The site on this Arm DNA-binding domain-containing protein from Lachnospiraceae poses a mixed chemical problem: its helices expose aromatic and aliphatic side chains among charged ones. A partner, here a 79-residue helical minibinder, has to cover the greasy surface without stranding charges away from water.

Target sequence: MAVIKNNKTGMWEVRTYHKDLTGERKQKTKRGFAKKSEALEWERNFKLKEAQSISMSFKSFVDIYLTDLEPRIKRNTFLTKKHIIETKILPYFGKRKLDDIRTSDVIQWQNEIMKLKKDNGELFSPTYLKTIHNQLRSNHIYSL

Starting binder: DDRDEVREALRAVVKDSIPEKADDDTFREVLRLFREFRRRGLTGLALVLAIFVKAEYFERGDDNPAYQELMRVFDEYLQ

All structures here are modelled and all effects on binding are computed from them, not measured. Each round makes replacements in the template, the best design up to that point.

## Round 1: Ala55Gly

Binder Ala55, in helix 3, rests against target Ile89 and Trp109. The predicted interaction suffers with Ala55Gly. Glycine only grazes target Ile84 and Trp109, and the binder shifts. Losing the methyl group probably loosens both the packing and the helix.

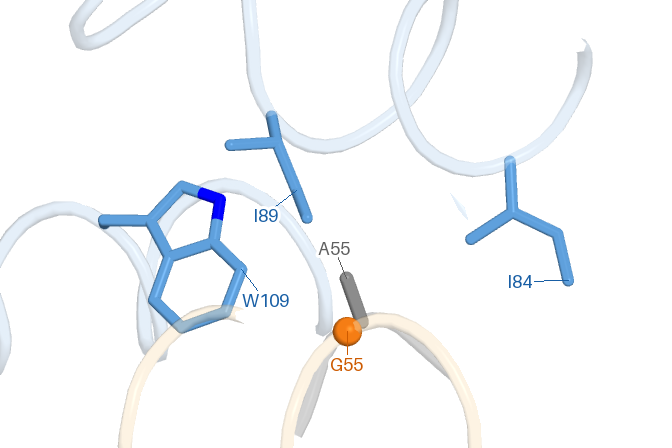
Ala55Gly beside target Ile84, Ile89 and Trp109, with the old side chain gray, the new one orange and target residues blue. Dashes in these pictures mark polar contacts in a single prediction; the text counts only contacts that most of the models share.

## Round 2: Val14Ile + Phe52Ser

Binder Val14, in a loop, touches target Tyr65, while Phe52 in helix 3 lies against target Phe58, Phe61, Tyr65 and Ile85. Predicted affinity goes down sharply. The variant cannot be placed reliably on the target. Stripping a ring from a hydrophobic cluster is the likelier cause, though the replacements are not separated.

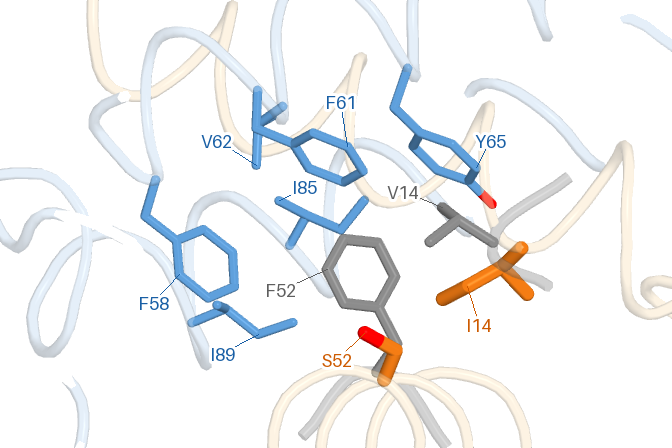
Val14Ile + Phe52Ser laid onto the earlier pose, with target Phe58, Phe61, Tyr65 and Ile85.

## Round 3: Ala50Ile

Binder Ala50, in helix 3, has no stable contact with the target. Modelled binding after Ala50Ile is better than the template's, and the variant takes its place. Isoleucine just reaches target Val106 as the pose shifts. The added bulk may help seat the helix, but so faint a contact explains little.

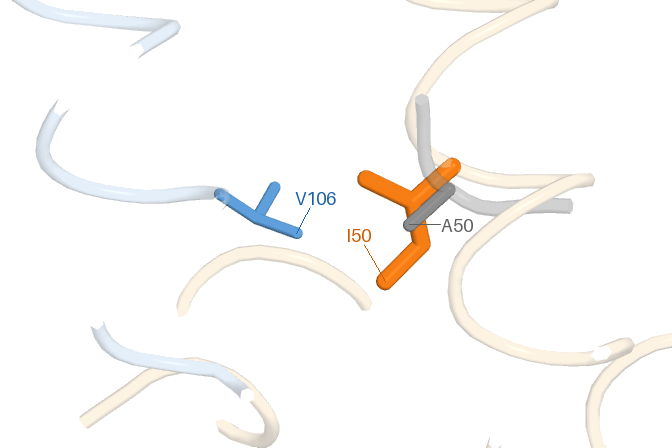
Ala50Ile beside target Val106.

## Round 4: Glu5Phe

Binder Glu5, in helix 1, makes no lasting target contact. The prediction for Glu5Phe shows no real departure from the template, which is retained. The ring finds no partner either, so it presumably adds no buried surface.

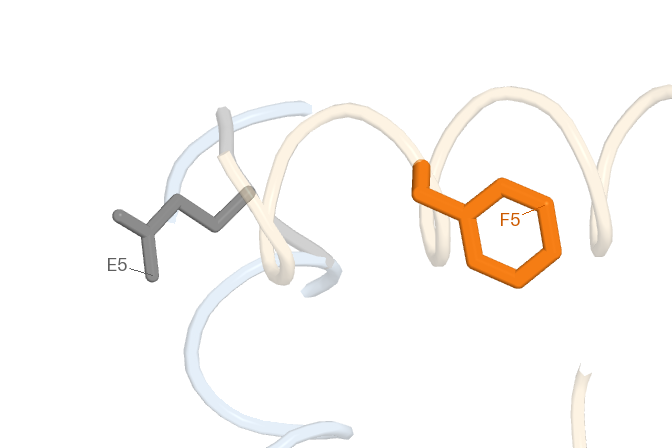
Glu5Phe with the old binder laid onto the new pose and no target residue near enough to draw.

## Round 5: Phe52His + Glu59Arg

In binder helix 3, Phe52 sits among target Phe58, Phe61, Tyr65, Ile85 and Ile89, and Glu59 lies against target Lys117. Here the pair greatly lowers predicted binding. Histidine keeps only Tyr65, while arginine meets target Phe124 but brings its positive charge close to Lys117. Lost packing and repulsion could both contribute.

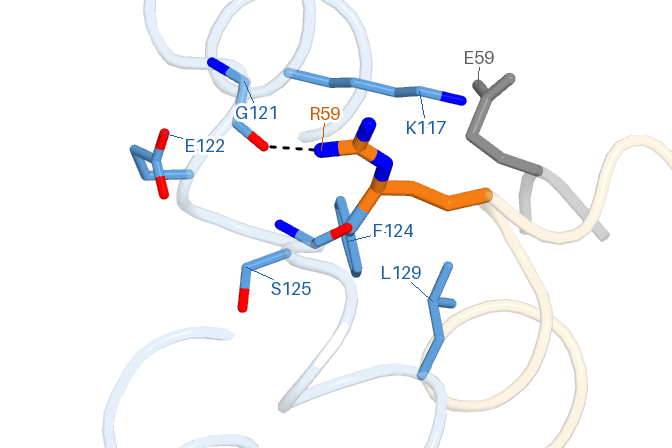
Glu59Arg near target Lys117, Glu122 and Phe124, with the old binder laid onto the new pose.

## Round 6: Arg3Tyr + Lys54Phe

Binder Arg3, in helix 1, has no steady partner in this template. Lys54, in helix 3, touches target Trp109 and hydrogen-bonds to Gln110. The modelled interaction benefits, and both replacements enter the template.

Tyr3 settles against target Met56, Phe61 and Leu98. Phe54 gives up the hydrogen bond but extends its packing from Trp109 and Gln110 to target Ile113 and Met114. In the shifted pose, binder Arg7 also lies along target Phe61, Ile64 and Tyr65. Both rings plausibly bury hydrophobic surface, and neither can be credited alone.

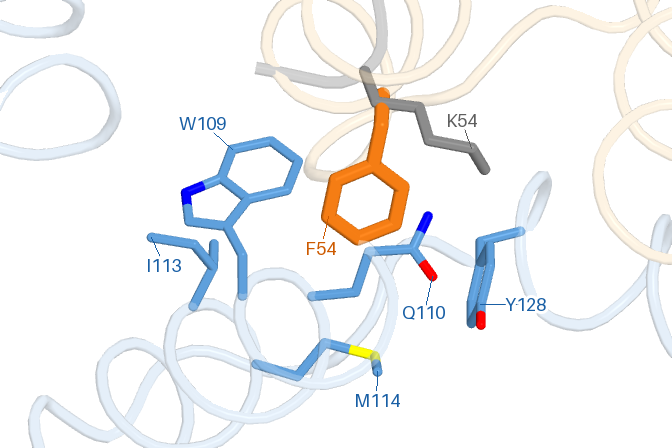
Lys54Phe with target Trp109, Gln110, Ile113 and Met114.

## Round 7: Arg7Glu + Phe52Asn

Binder Arg7 runs along target Phe61, Ile64 and Tyr65, next to the cluster holding binder Phe52. Predicted affinity drops steeply. Glu7 has no stable contact, Asn52 merely brushes target Ile85 and Ile89, and binder Tyr3 loses its patch. These shorter polar side chains seem unable to cover the aromatic surface.

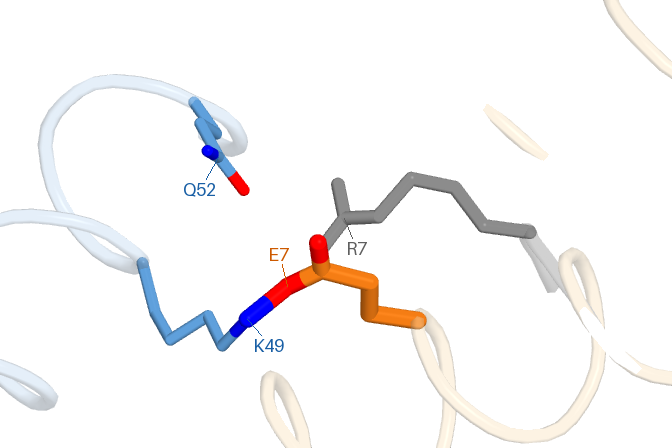
Arg7Glu with target Lys49 and Gln52, the old binder laid onto the new pose.

## Round 8: Ile18Thr

Binder Ile18 lies in a loop with no persistent target contact. Computed binding after Ile18Thr is better than the template's, so the replacement is carried forward. Threonine makes no steady contact either, but the pose shifts and binder Glu59 gains packing and a backbone hydrogen bond with target Leu123. The benefit is presumably indirect.

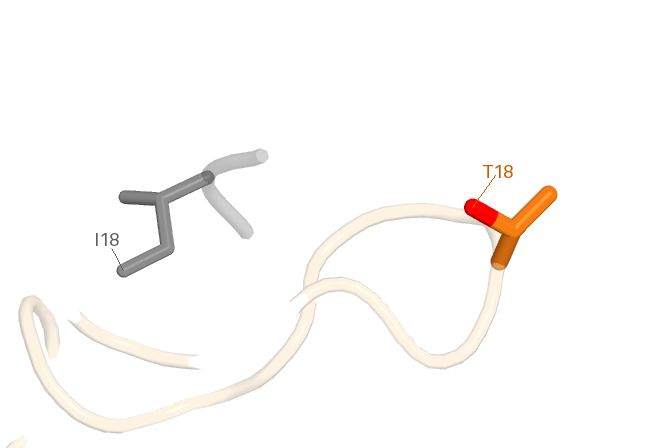
Ile18Thr with the old binder laid onto the new pose and no target residue within drawing range.

## Round 9: Val30Ala + Leu47Asn

Binder Val30, in helix 2, is off the interface, while Leu47 in helix 3 nestles against target Ile101, Arg102, Thr103 and Val106. The prediction is a decline from the template. Ala30 remains out of contact. Asn47 hydrogen-bonds to the Ile101 backbone but packs only against Val106, probably a poor trade for leucine's broader fit.

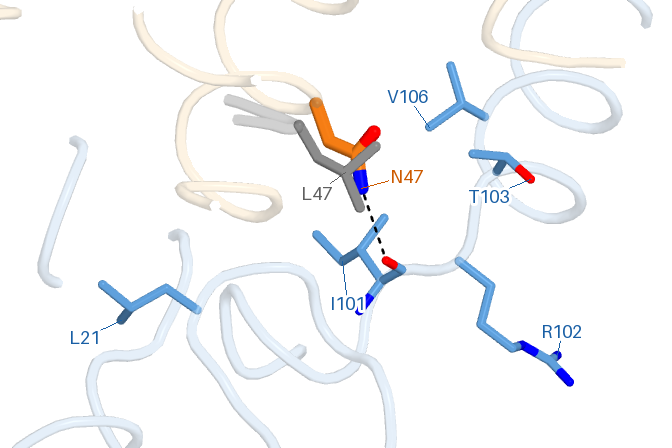
Leu47Asn with target Ile101, Arg102, Thr103 and Val106.

## Round 10: Ala9Leu + Leu47Asn

Binder Ala9, in helix 1, has no steady target partner, and Leu47 again starts against target Ile101, Arg102, Thr103 and Val106. Here the pair lowers modelled binding. Leu9 gains nothing, and Asn47 makes the same trade as before, which casts suspicion on the shared replacement.

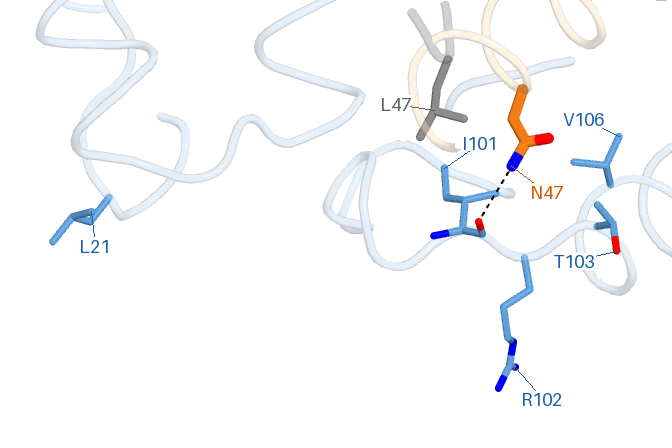
Leu47Asn beside target Ile101, Thr103 and Val106.

## Round 11: Leu47Asn + Phe58Ile

Binder Leu47 fills the same patch, and binder Phe58, farther along helix 3, covers target Ile113, Met114 and Lys117. The predicted interaction suffers. Asn47 again exchanges packing for a hydrogen bond, and Ile58 retains only Lys117. Reduced coverage at either end of the helix could be responsible.

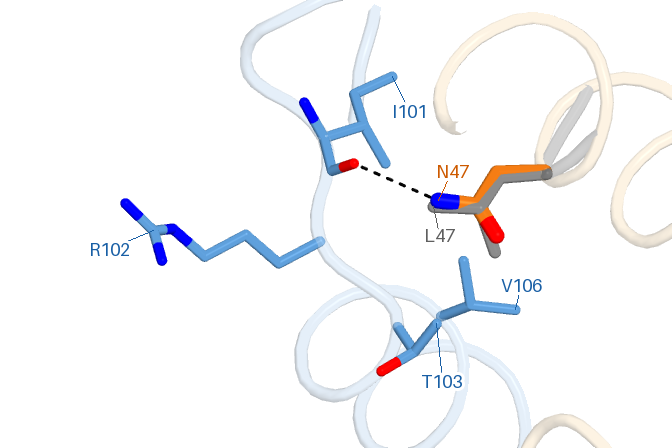
Leu47Asn near target Ile101 and Val106, with the old binder laid onto the new pose.

## Round 12: Phe52Leu + Ala55Ile

Binder Phe52 contacts target Phe58, Tyr65 and Ile85, and binder Ala55 contacts target Trp109. Predicted affinity goes down. Ile55 adds target Ile89 and Phe124, but Leu52 only skims Tyr65, Ile85 and Ile89. The extra bulk may fail to offset the missing ring, or may itself displace the helix.

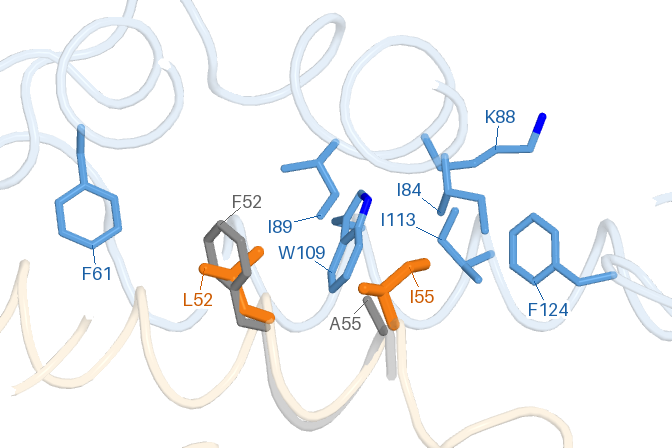
Phe52Leu + Ala55Ile among target Phe61, Ile89, Trp109 and Phe124.

## Round 13: Glu59Gly

Binder Glu59 lies against target Lys117 and Leu123 and hydrogen-bonds to the backbone of Leu123 and Phe124. Modelled binding after Glu59Gly is worse than the template's. Glycine keeps just a faint touch on Lys117, so the likely cost is a lost polar anchor on this target loop.

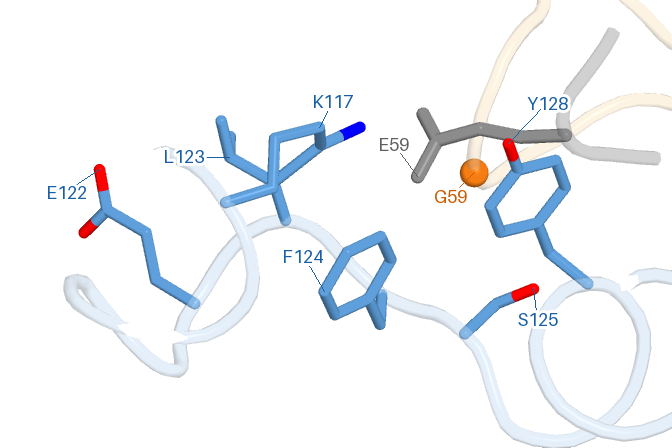
Glu59Gly with target Lys117, Leu123 and Phe124.

## Round 14: Glu8Met

Binder Glu8, in helix 1, forms a salt bridge with target Arg72. The prediction for Glu8Met is about level with the template, which stays. Methionine finds no stable partner, while binder Arg7 gains a salt bridge to target Asp68. The original bridge may be worth little, or the new one may compensate.

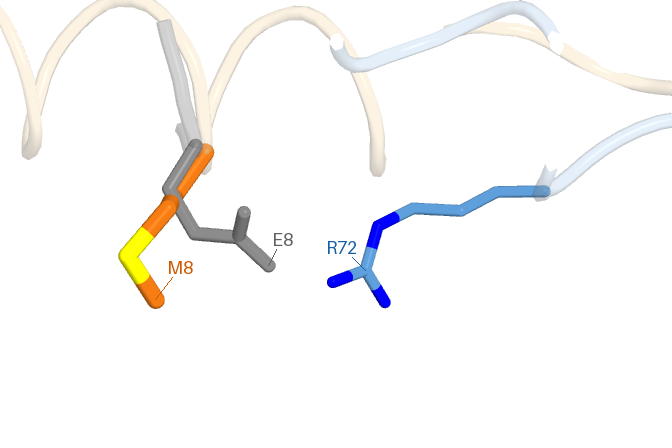
Glu8Met beside target Arg72.

## Round 15: Phe52Met

Binder Phe52 rests on target Phe58, Tyr65 and Ile85. Here Phe52Met lowers predicted binding. Methionine touches the same residues, although the pose shifts, so the contacts at this position do not explain the loss. A rigid, flat ring may fit this cluster better than a flexible chain.

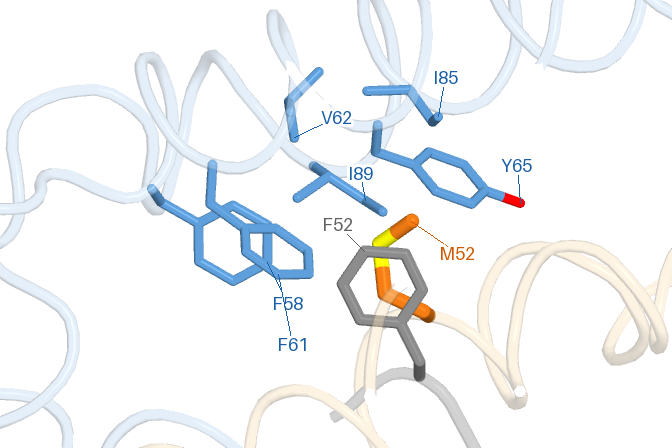
Phe52Met among target Phe58, Phe61, Tyr65 and Ile85.

## Round 16: Phe58Gln

Binder Phe58 covers target Ile113, Met114 and Lys117. The computed interaction suffers with Phe58Gln. Glutamine hardly reaches Ile113 and Lys117, and neighbouring binder Glu59 loses its hold on target Leu123. As with isoleucine, a smaller side chain appears to leave this surface uncovered.

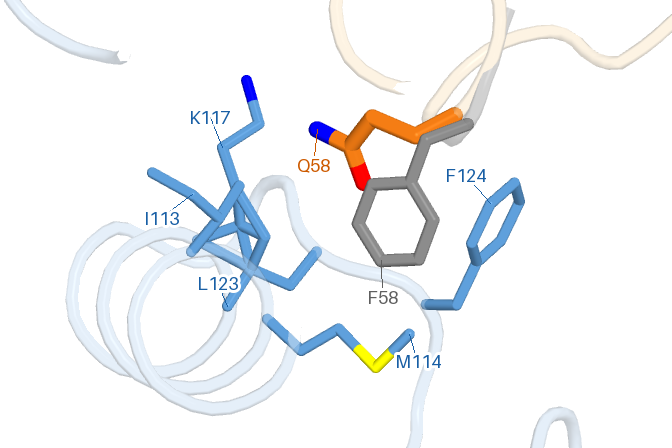
Phe58Gln with target Ile113, Met114, Lys117 and Leu123.

## What the target wants

The best design is the template from round 8, carrying Arg3Tyr + Ile18Thr + Ala50Ile + Lys54Phe. It is predicted to bind far better than the start, with a confidently modelled interface.

Final binder: DDYDEVREALRAVVKDSTPEKADDDTFREVLRLFREFRRRGLTGLALVLIIFVFAEYFERGDDNPAYQELMRVFDEYLQ

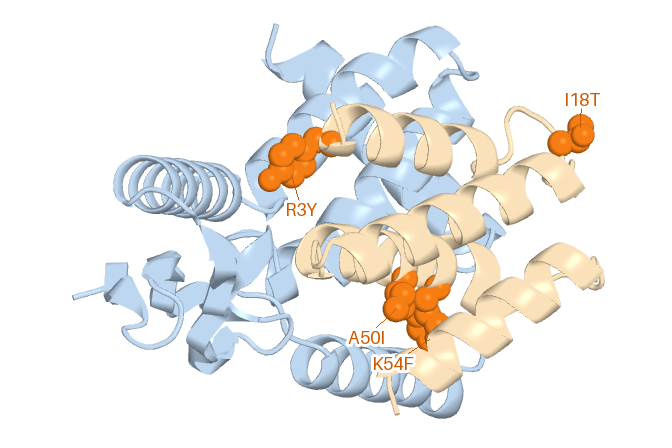
The final complex, with the target pale blue, the binder pale orange and the side chains that differ from the start as orange spheres.

The predictions favor a hydrophobic face on binder helix 3. Phenylalanine is preferred at binder position 52, against target Phe58, Tyr65 and Ile85, and at binder position 58, over target Ile113 and Met114. Binder Leu47 suits the patch around target Val106, although its replacement is never tested alone. Binder Ala55 fits beside target Trp109, and Glu59 supplies hydrogen bonds to the target loop at Leu123. Binder Val48, Ile51 and Leu78 add packing but are untested.

The models also favor rings at binder positions 3 and 54, as a pair, with Arg7 lying along the target's aromatics. Binder Ile50 and Thr18 help with little or no direct contact.

The changes to avoid, by these predictions, are smaller or polar side chains at binder positions 52 and 58, glycine at 55 or 59, and probably asparagine at 47 or a positive charge facing target Lys117. Hydrophobic side chains at binder positions 5 and 8 find no partner and bring no expected gain.